Mutating a minibinder against a Pararhodobacter flavin reductase like protein

The target was a flavin reductase like domain-containing protein from Pararhodobacter.

Target sequence: MTLVRPLQGRSEPVSAEAFRAAMRNLAGGVSIIATGRGEDRRGLTVTAVTAVTSTPPMLAVFVNQSAEAHDVIKGTGAFCVSVLAAGHVPEAALFSGQNGLKGAIRFAPQDWDSLVTGSPALTSAVANIDCELIECIGLGSHTMFLGQVIGTRCDDGAPPLIYLRAAYHTPDPLSRPSE

Starting minibinder: SPLALGEVRVVEAEISDDIVVFIIIANIAVGDDGERSFKAQVFRARKGKEIEMALSVNIVRRTEDGEEVTEFRFSKDLPEEEKAKIKAILDELM

In silico complex, binder last:
């Protein structure tokens, strides 16, 4: 049973607007969370992915309860995180709902395979992090999904995709020549 | 206006009496020489039917000898008529 319980505090929280204005300055790596098989495949673009611990290997993702993928993750007990490269802007837009397409059609078969759980994994991603669901906790509009990492695949050559201030970026290392 | 680096455009279009495509395209790189790279996801369906094919198109646009050159690379084969229509749509979006 998942309980949604707001924190009780002495001070008033900031407005949602003020919160969003501050949070947009927190640069985030862009990933796609995917789950399901066949026609039940669903996925969404996120920045809310965080490592929890390496012993045992665990991560958390935060998914809006209105997202197509939300209930599918709960039903399958599995999900894969595909860490995007700079060349994946179309994929990021597709899985954030930019063209109105939903559901499994978004998983072009030449671009997606799977690792261990059967969850879709983007073959060209910087990394795929395949997870079994350990726990889910309702937190207002979102659910935290805690995953045990049971499979990984990495391609360190591609520059990662960053989301910052409502725009896509790719990191540039501190440069020796621009001084 | 030209499609800017990191910007996305989308379209739904009929490319023949019975075939519809859904396209999402982004400018994904701009080189030092002004070469622009784009990537598109194209979803093809018969009108009123489920999507039957999904493919990507990689596009490079550059200047050679004072003229603009655009190269398209499709991840899957399609009838030449359909490729031509898709290229025209992509060109408009870029």
């Amino acid at each position: 049973m998942t309980l949604v319980r707001p924190l009780q505090g002495r001070s008033e929280p900031v407005s949602a607007e003020a919160f969003r204005a501050a949070m947009r300055n927190l640069a985030g790596g862009v990933s796609i969370i995917a789950t399901g098989r066949g026609e039940d495949r669903r996925g969404l673009t996120v920045t809310a992915v965080t490592a929890v611990t390496s012993t045992p290997p665990m991560l958390a993702v935060f998914v809006n309860q209105s997202a197509e993928a939300h209930d599918v993750i709960k039903g399958t007990g599995a999900f894969c995180v595909s860490v995007l490269a700079a060349g994946h802007v179309p994929e990021a837009a597709l899985f954030s709902g930019q063209n109105g397409l939903k559901g499994a059609i978004r998983f072009a078969p030449q671009d997606w395979d799977s690792l261990v759980t059967g969850s879709p994994a983007l073959t060209s991603a910087v990394a795929n992090i395949d997870c079994e669901l350990i726990e889910c906790i309702g937190l207002g509009s979102h659910t935290m999904f805690l995953g045990q990492v049971i499979g990984t695949r990495c391609d360190d050559g591609a520059p990662p995709l960053i989301y910052l201030r409502a725009a896509y970026h790719t990191p540039d290392p501190l440069s020796r020549p621009s001084e | 206006s030209p499609l800017a680096l990191g910007e996305v455009r989308v379209v739904e279009a009929e490319i023949s009496d019975d075939i519809v495509v859904f396209i999402i395209i982004a400018n994904i790189a701009v080189g030092d020489d002004g070469e622009r790279s784009f990537k598109a996801q194209v979803f093809r369906a018969r009108k009123g039917k489920e999507i039957e094919m999904a493919l990507s198109v990689n596009i490079v646009r550059r200047t050679e000898d004072g003229e603009e050159v655009t190269e398209f690379r499709f991840s899957k084969d399609l009838p030449e008529e359909e490729k031509a229509k898709i290229k025209a749509i992509l060109d408009e979006l870029m």

All structures and binding changes here were computed predictions, not measurements.

Round 1 tried F43Y in the binder's third strand, where Phe43 rested against target Leu94, Leu101 and Ile105. Predicted affinity was lower, so the starting design remained the incumbent. The variant could not be placed reliably on the target, leaving only a guess that a hydroxyl suited this greasy patch poorly.

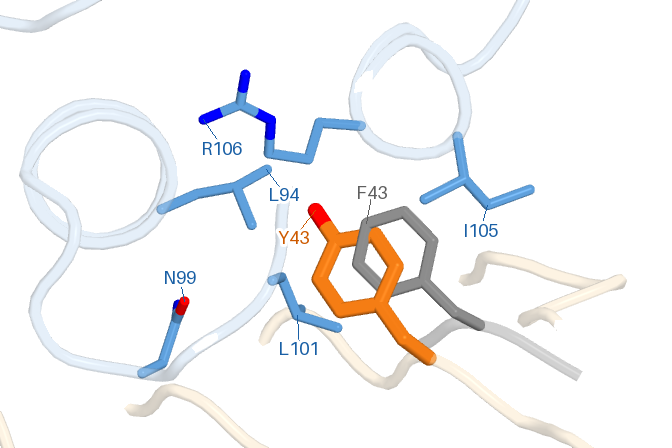
F43Y near Leu94, Leu101 and Ile105, with the old side chain gray, the new one orange and target residues blue. Throughout, dashed lines are the polar contacts of just the one model drawn; some don't hold up in repeat predictions, and the text doesn't count them.

Round 2 made V10S/A26V. Val10, in the first strand, touched target Asn99, and Ala26, in the second, lay against target Val89 and Pro90. The pair was predicted to destabilize the complex and was dropped. No trustworthy bound structure emerged, and either mutation could have been responsible.

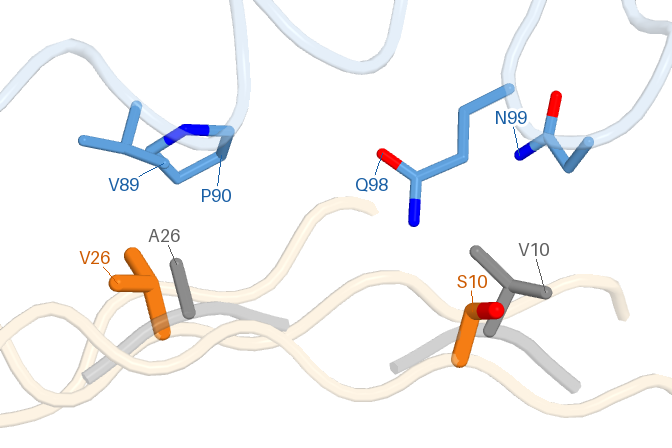
V10S/A26V with target Val89, Pro90, Gln98 and Asn99.

Round 3 introduced I24V/I28M in the second strand, where Ile24 met target Leu94 and Ile28 met target Gly87. The incumbent stayed, as predicted affinity fell. The binding geometry was too uncertain to show why.

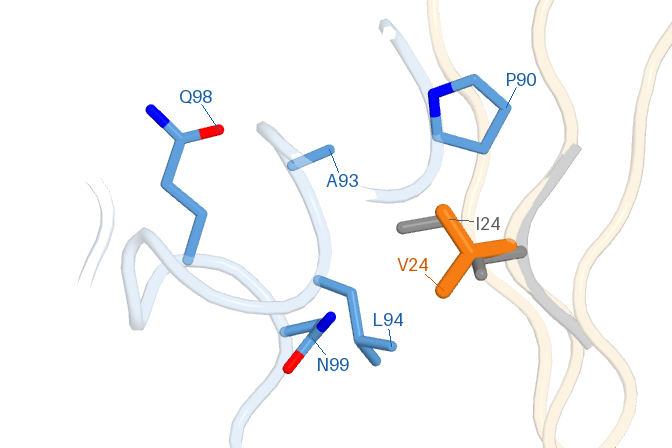
I24V with target Pro90, Ala93, Leu94 and Asn99.

Round 4 tested F22N, also in the second strand, where Phe22 had no consistent contact with the target. Predicted affinity was much higher, and this became the incumbent. Asn22 sat against target Asn99 and hydrogen bonded to it, although binder Phe43 lost contact with target Ile105. An amide can both donate and accept hydrogen bonds, which probably suited this polar loop residue better than a phenyl ring did.

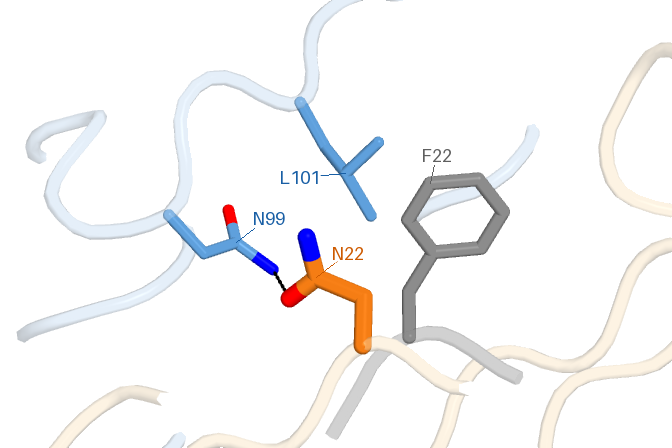
F22N with target Asn99 and Leu101.

Round 5 made V8F in the first strand, where Val8 touched Ala93 on a target helix. The mutation was predicted to stabilize the complex and was carried forward. Phe8 kept that contact and also reached target Val89, Gln98 and Tyr168, so the ring likely covered surface that valine was too short to fill.

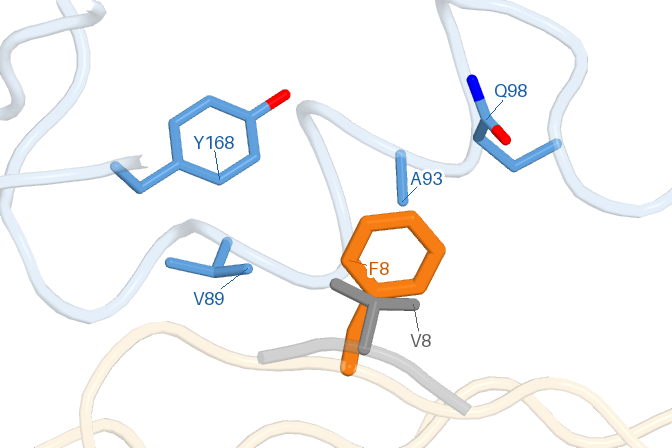
V8F with target Val89, Ala93, Gln98 and Tyr168.

Round 6, F8A, replaced the ring spanning those target residues with a methyl group. Predicted affinity dropped sharply, and Phe8 stayed. Ala8 only grazed target Val89, Ala93 and Gln98, supporting the idea that the ring's packing mattered.

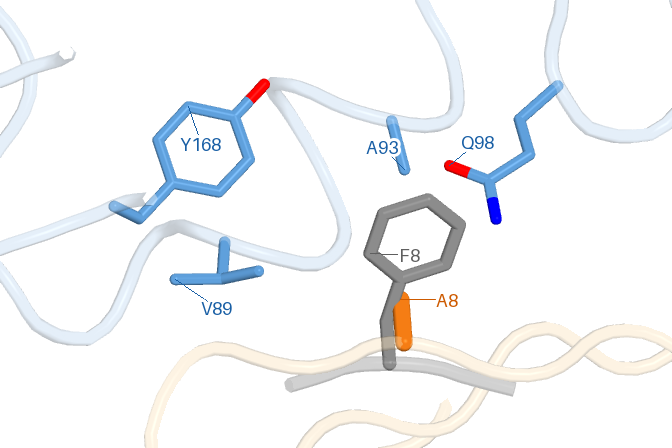
F8A with target Val89, Ala93, Gln98 and Tyr168.

Round 7 combined A26G/Q41K. Ala26 lay against target Val89 and Pro90, while Gln41, in the third strand, hydrogen bonded to target Glu91. Predicted affinity rose, and both mutations joined the incumbent. Gly26 hardly met the target, but Lys41 leaned on target Pro90 and formed salt bridges with Glu91 and Asp111. Binder Lys39 also gained a hydrogen bond to the backbone of target Gly87. A positive charge beside acidic residues was a plausible explanation, though this round alone could not separate the mutations.

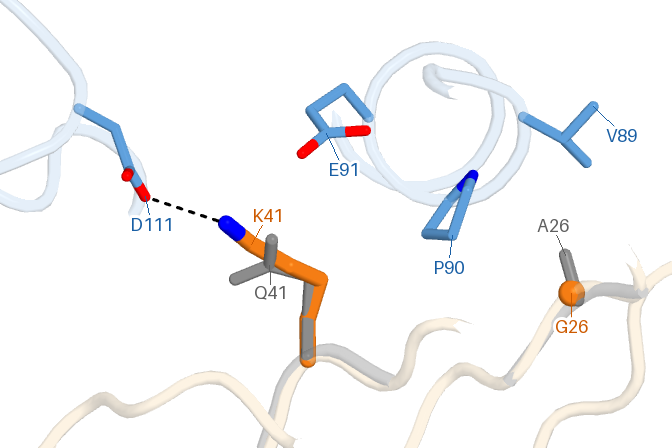
A26G/Q41K with target Val89, Pro90, Glu91 and Asp111.

Round 8 tried V10F, with Val10 by then touching target Gln98 and Asn99. This was predicted to destabilize the complex and was discarded. Phe10 contacted only Asn99, binder Asn22 lost its hydrogen bond and packing with that residue, and binder Lys41 came off target Pro90. The ring may have crowded Asn22 away from its partner.

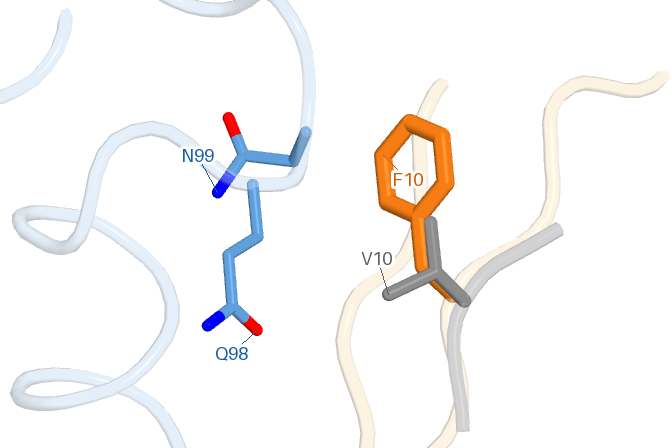
V10F with target Gln98 and Asn99.

Round 9 made E7W in the first strand, where Glu7 just brushed target Val89. Predicted affinity was far lower, so Glu7 was retained. Trp7 engaged the target no more closely, and binder Asn22 stopped packing against target Asn99. These small contact changes did not explain so large an effect.

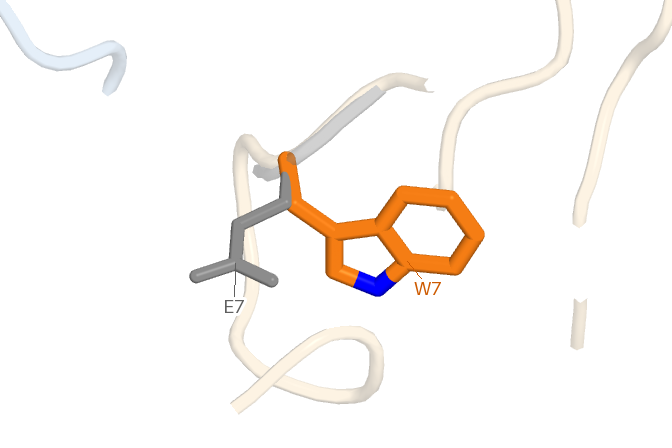
E7W, with no target residue near enough to be drawn.

Round 10 paired F8V/N22P. Phe8 covered target Val89, Ala93, Gln98 and Tyr168, and Asn22 hydrogen bonded to both the side chain and backbone of target Asn99. The pair was predicted to destabilize the complex severely, and the incumbent held. Val8 kept only Val89 and Ala93, and Pro22 merely skimmed target Leu101, though binder Ile28 picked up target Pro90. Lost packing and hydrogen bonds probably both contributed, and proline, lacking a backbone NH, generally fits strands poorly.

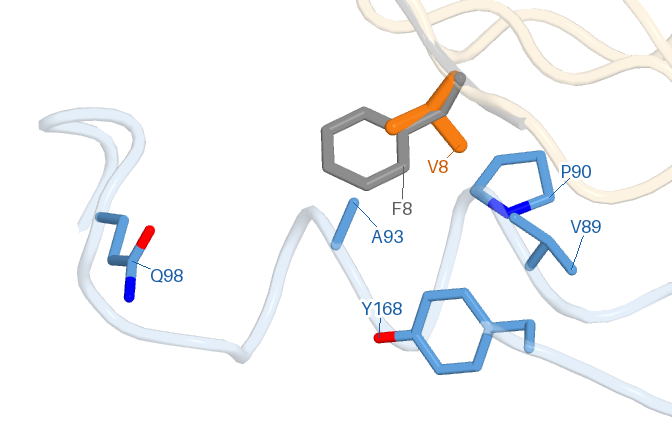
F8V with target Val89, Ala93, Gln98 and Tyr168.

Round 11, F8Y, added a hydroxyl to the ring lying on target Val89, Ala93, Gln98 and Tyr168. Predicted affinity was essentially unchanged, and the incumbent kept Phe8. Tyr8 preserved the packing and added a hydrogen bond to Gln98. That bond may only have repaid the cost of taking the polar groups out of water.

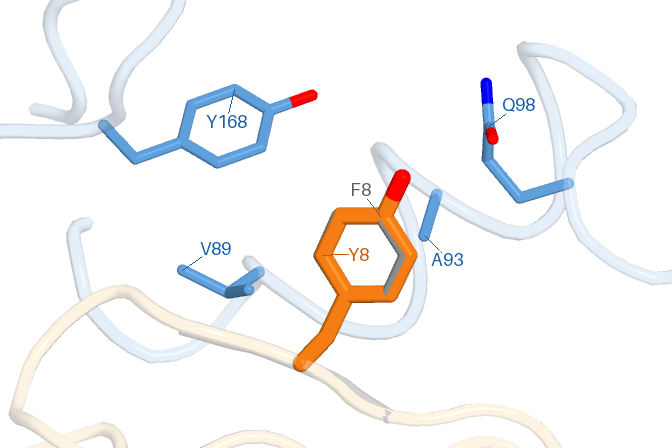
F8Y with target Val89, Ala93, Gln98 and Tyr168.

Round 12 tested I28Q/S75N. Ile28 rested on target Gly87, and Ser75, in a binder loop, made glancing contact with target Gln110. Predicted affinity fell steeply, and neither mutation was kept. Gln28 stayed on Gly87 and hydrogen bonded to its backbone, Asn75 remained peripheral, and binder Lys41 lost contact with target Pro90. The contacts left the size of the drop unexplained.

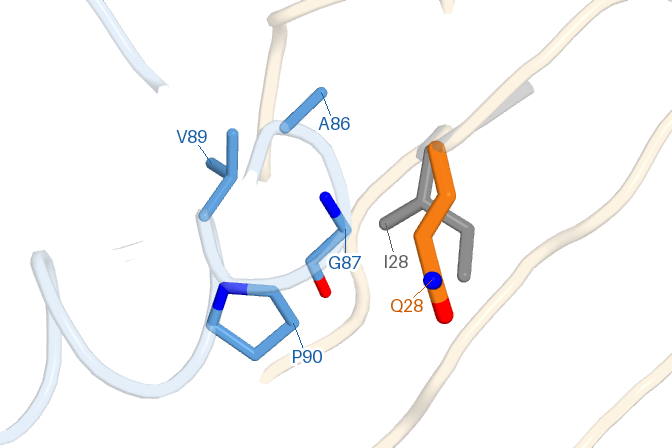
I28Q with target Ala86, Gly87, Val89 and Pro90.

Round 13 made F8P, again replacing the ring that reached target Val89, Ala93, Gln98 and Tyr168. The variant had lower predicted affinity and was set aside. Pro8 held on to Val89 and Ala93 only. That remaining packing might explain why proline cost less than alanine had.

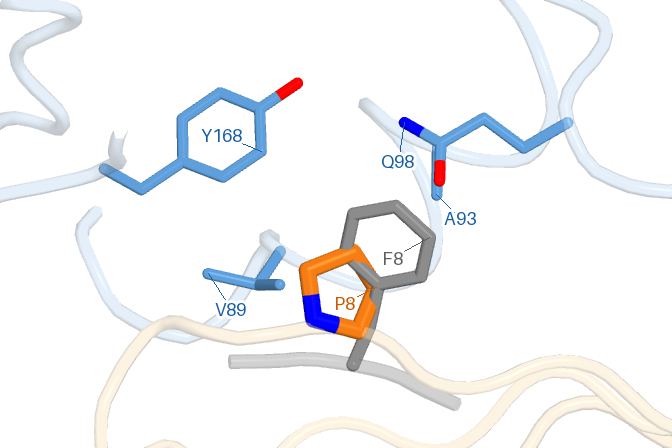
F8P with target Val89, Ala93, Gln98 and Tyr168.

Round 14 introduced I24M/S75N. Ile24 sat among target Pro90, Ala93, Leu94 and Asn99, while Ser75 scarcely reached target Gln110. A large destabilization was predicted, leaving the incumbent in place. Met24 lost Pro90, and Asn75 stayed marginal. Binder Val10 also lost target Gln98, and binder Asn22 lost its packing and a hydrogen bond with target Asn99. The longer methionine may have disturbed its neighbors, but S75N appeared in both this steep drop and that of round 12, so it could not be excluded.

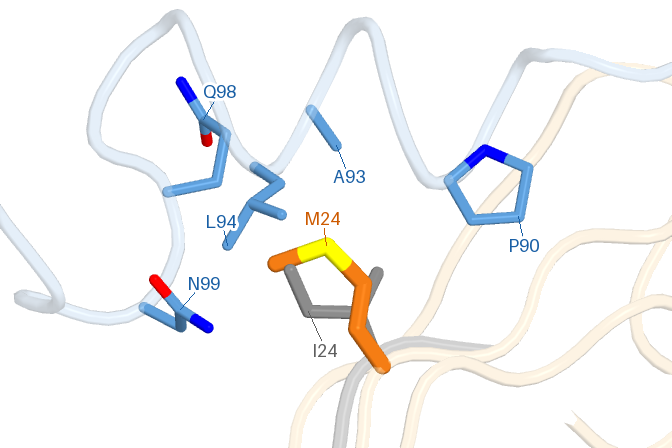
I24M with target Pro90, Ala93, Leu94, Gln98 and Asn99.

Round 15 made K41Q, restoring glutamine where Lys41 touched target Pro90 and paired with Glu91 and Asp111. Predicted affinity was lower, and Lys41 stayed. Gln41 offered just a hydrogen bond to Glu91, and binder Lys39 lost its bond to target Gly87. Because Gly26 was still present, this isolated a benefit from the lysine, most likely through its charge.

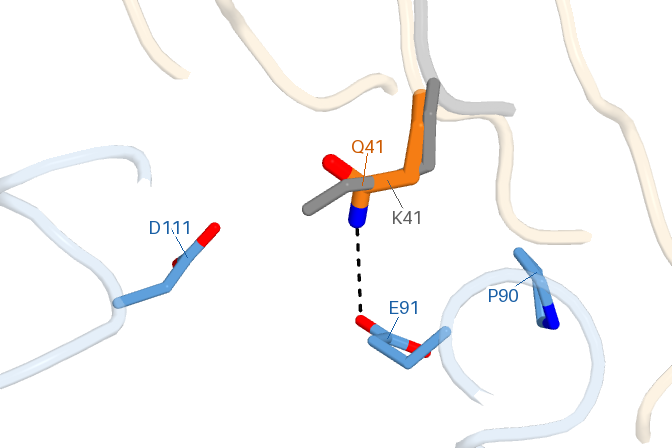
K41Q with target Pro90, Glu91 and Asp111.

The best design overall was the incumbent from round 7, carrying V8F/F22N/A26G/Q41K. Its predicted affinity was far higher than that of the starting design, and its interface was modelled with confidence.

Final minibinder: SPLALGEFRVVEAEISDDIVVNIIIGNIAVGDDGERSFKAKVFRARKGKEIEMALSVNIVRRTEDGEEVTEFRFSKDLPEEEKAKIKAILDELM

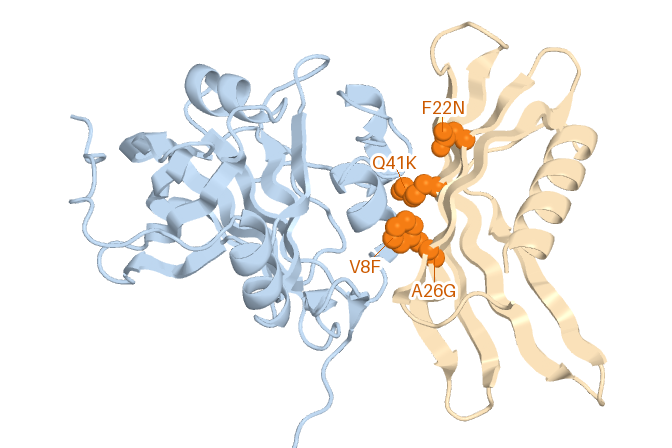
The final complex, with the target pale blue, the binder pale orange and the side chains that differ from the start as orange spheres.

Against this target, the predictions favored an aromatic ring at binder position 8, either Phe or Tyr, covering target Val89, Ala93, Gln98 and Tyr168. They also favored asparagine at position 22 to hydrogen bond with target Asn99, and lysine at position 41 to pair with target Glu91 and Asp111. Binder Lys39, never mutated, shared Glu91. Nonpolar binder residues filled out the interface: Val10 on target Gln98 and Asn99, Ile24 on the helix bearing Pro90, Ala93 and Leu94, Ile28 on Gly87, and Phe43 with the untested Ile51 on the patch of Leu94, Leu101 and Ile105. Gly26 was compatible with this arrangement, but its own value was not established.

The predictions disfavored small residues or proline at position 8, phenylalanine at 10, tryptophan at 7, glutamine at 41 and tyrosine at 43. Mutations at 24, 28 and 75, along with V10S, N22P and A26V, lost only in pairs, so those warnings were less certain. An extra hydrogen bond did not guarantee higher predicted affinity, and several losing variants loosened the contact between binder Asn22 and target Asn99, making it one to protect in any further design.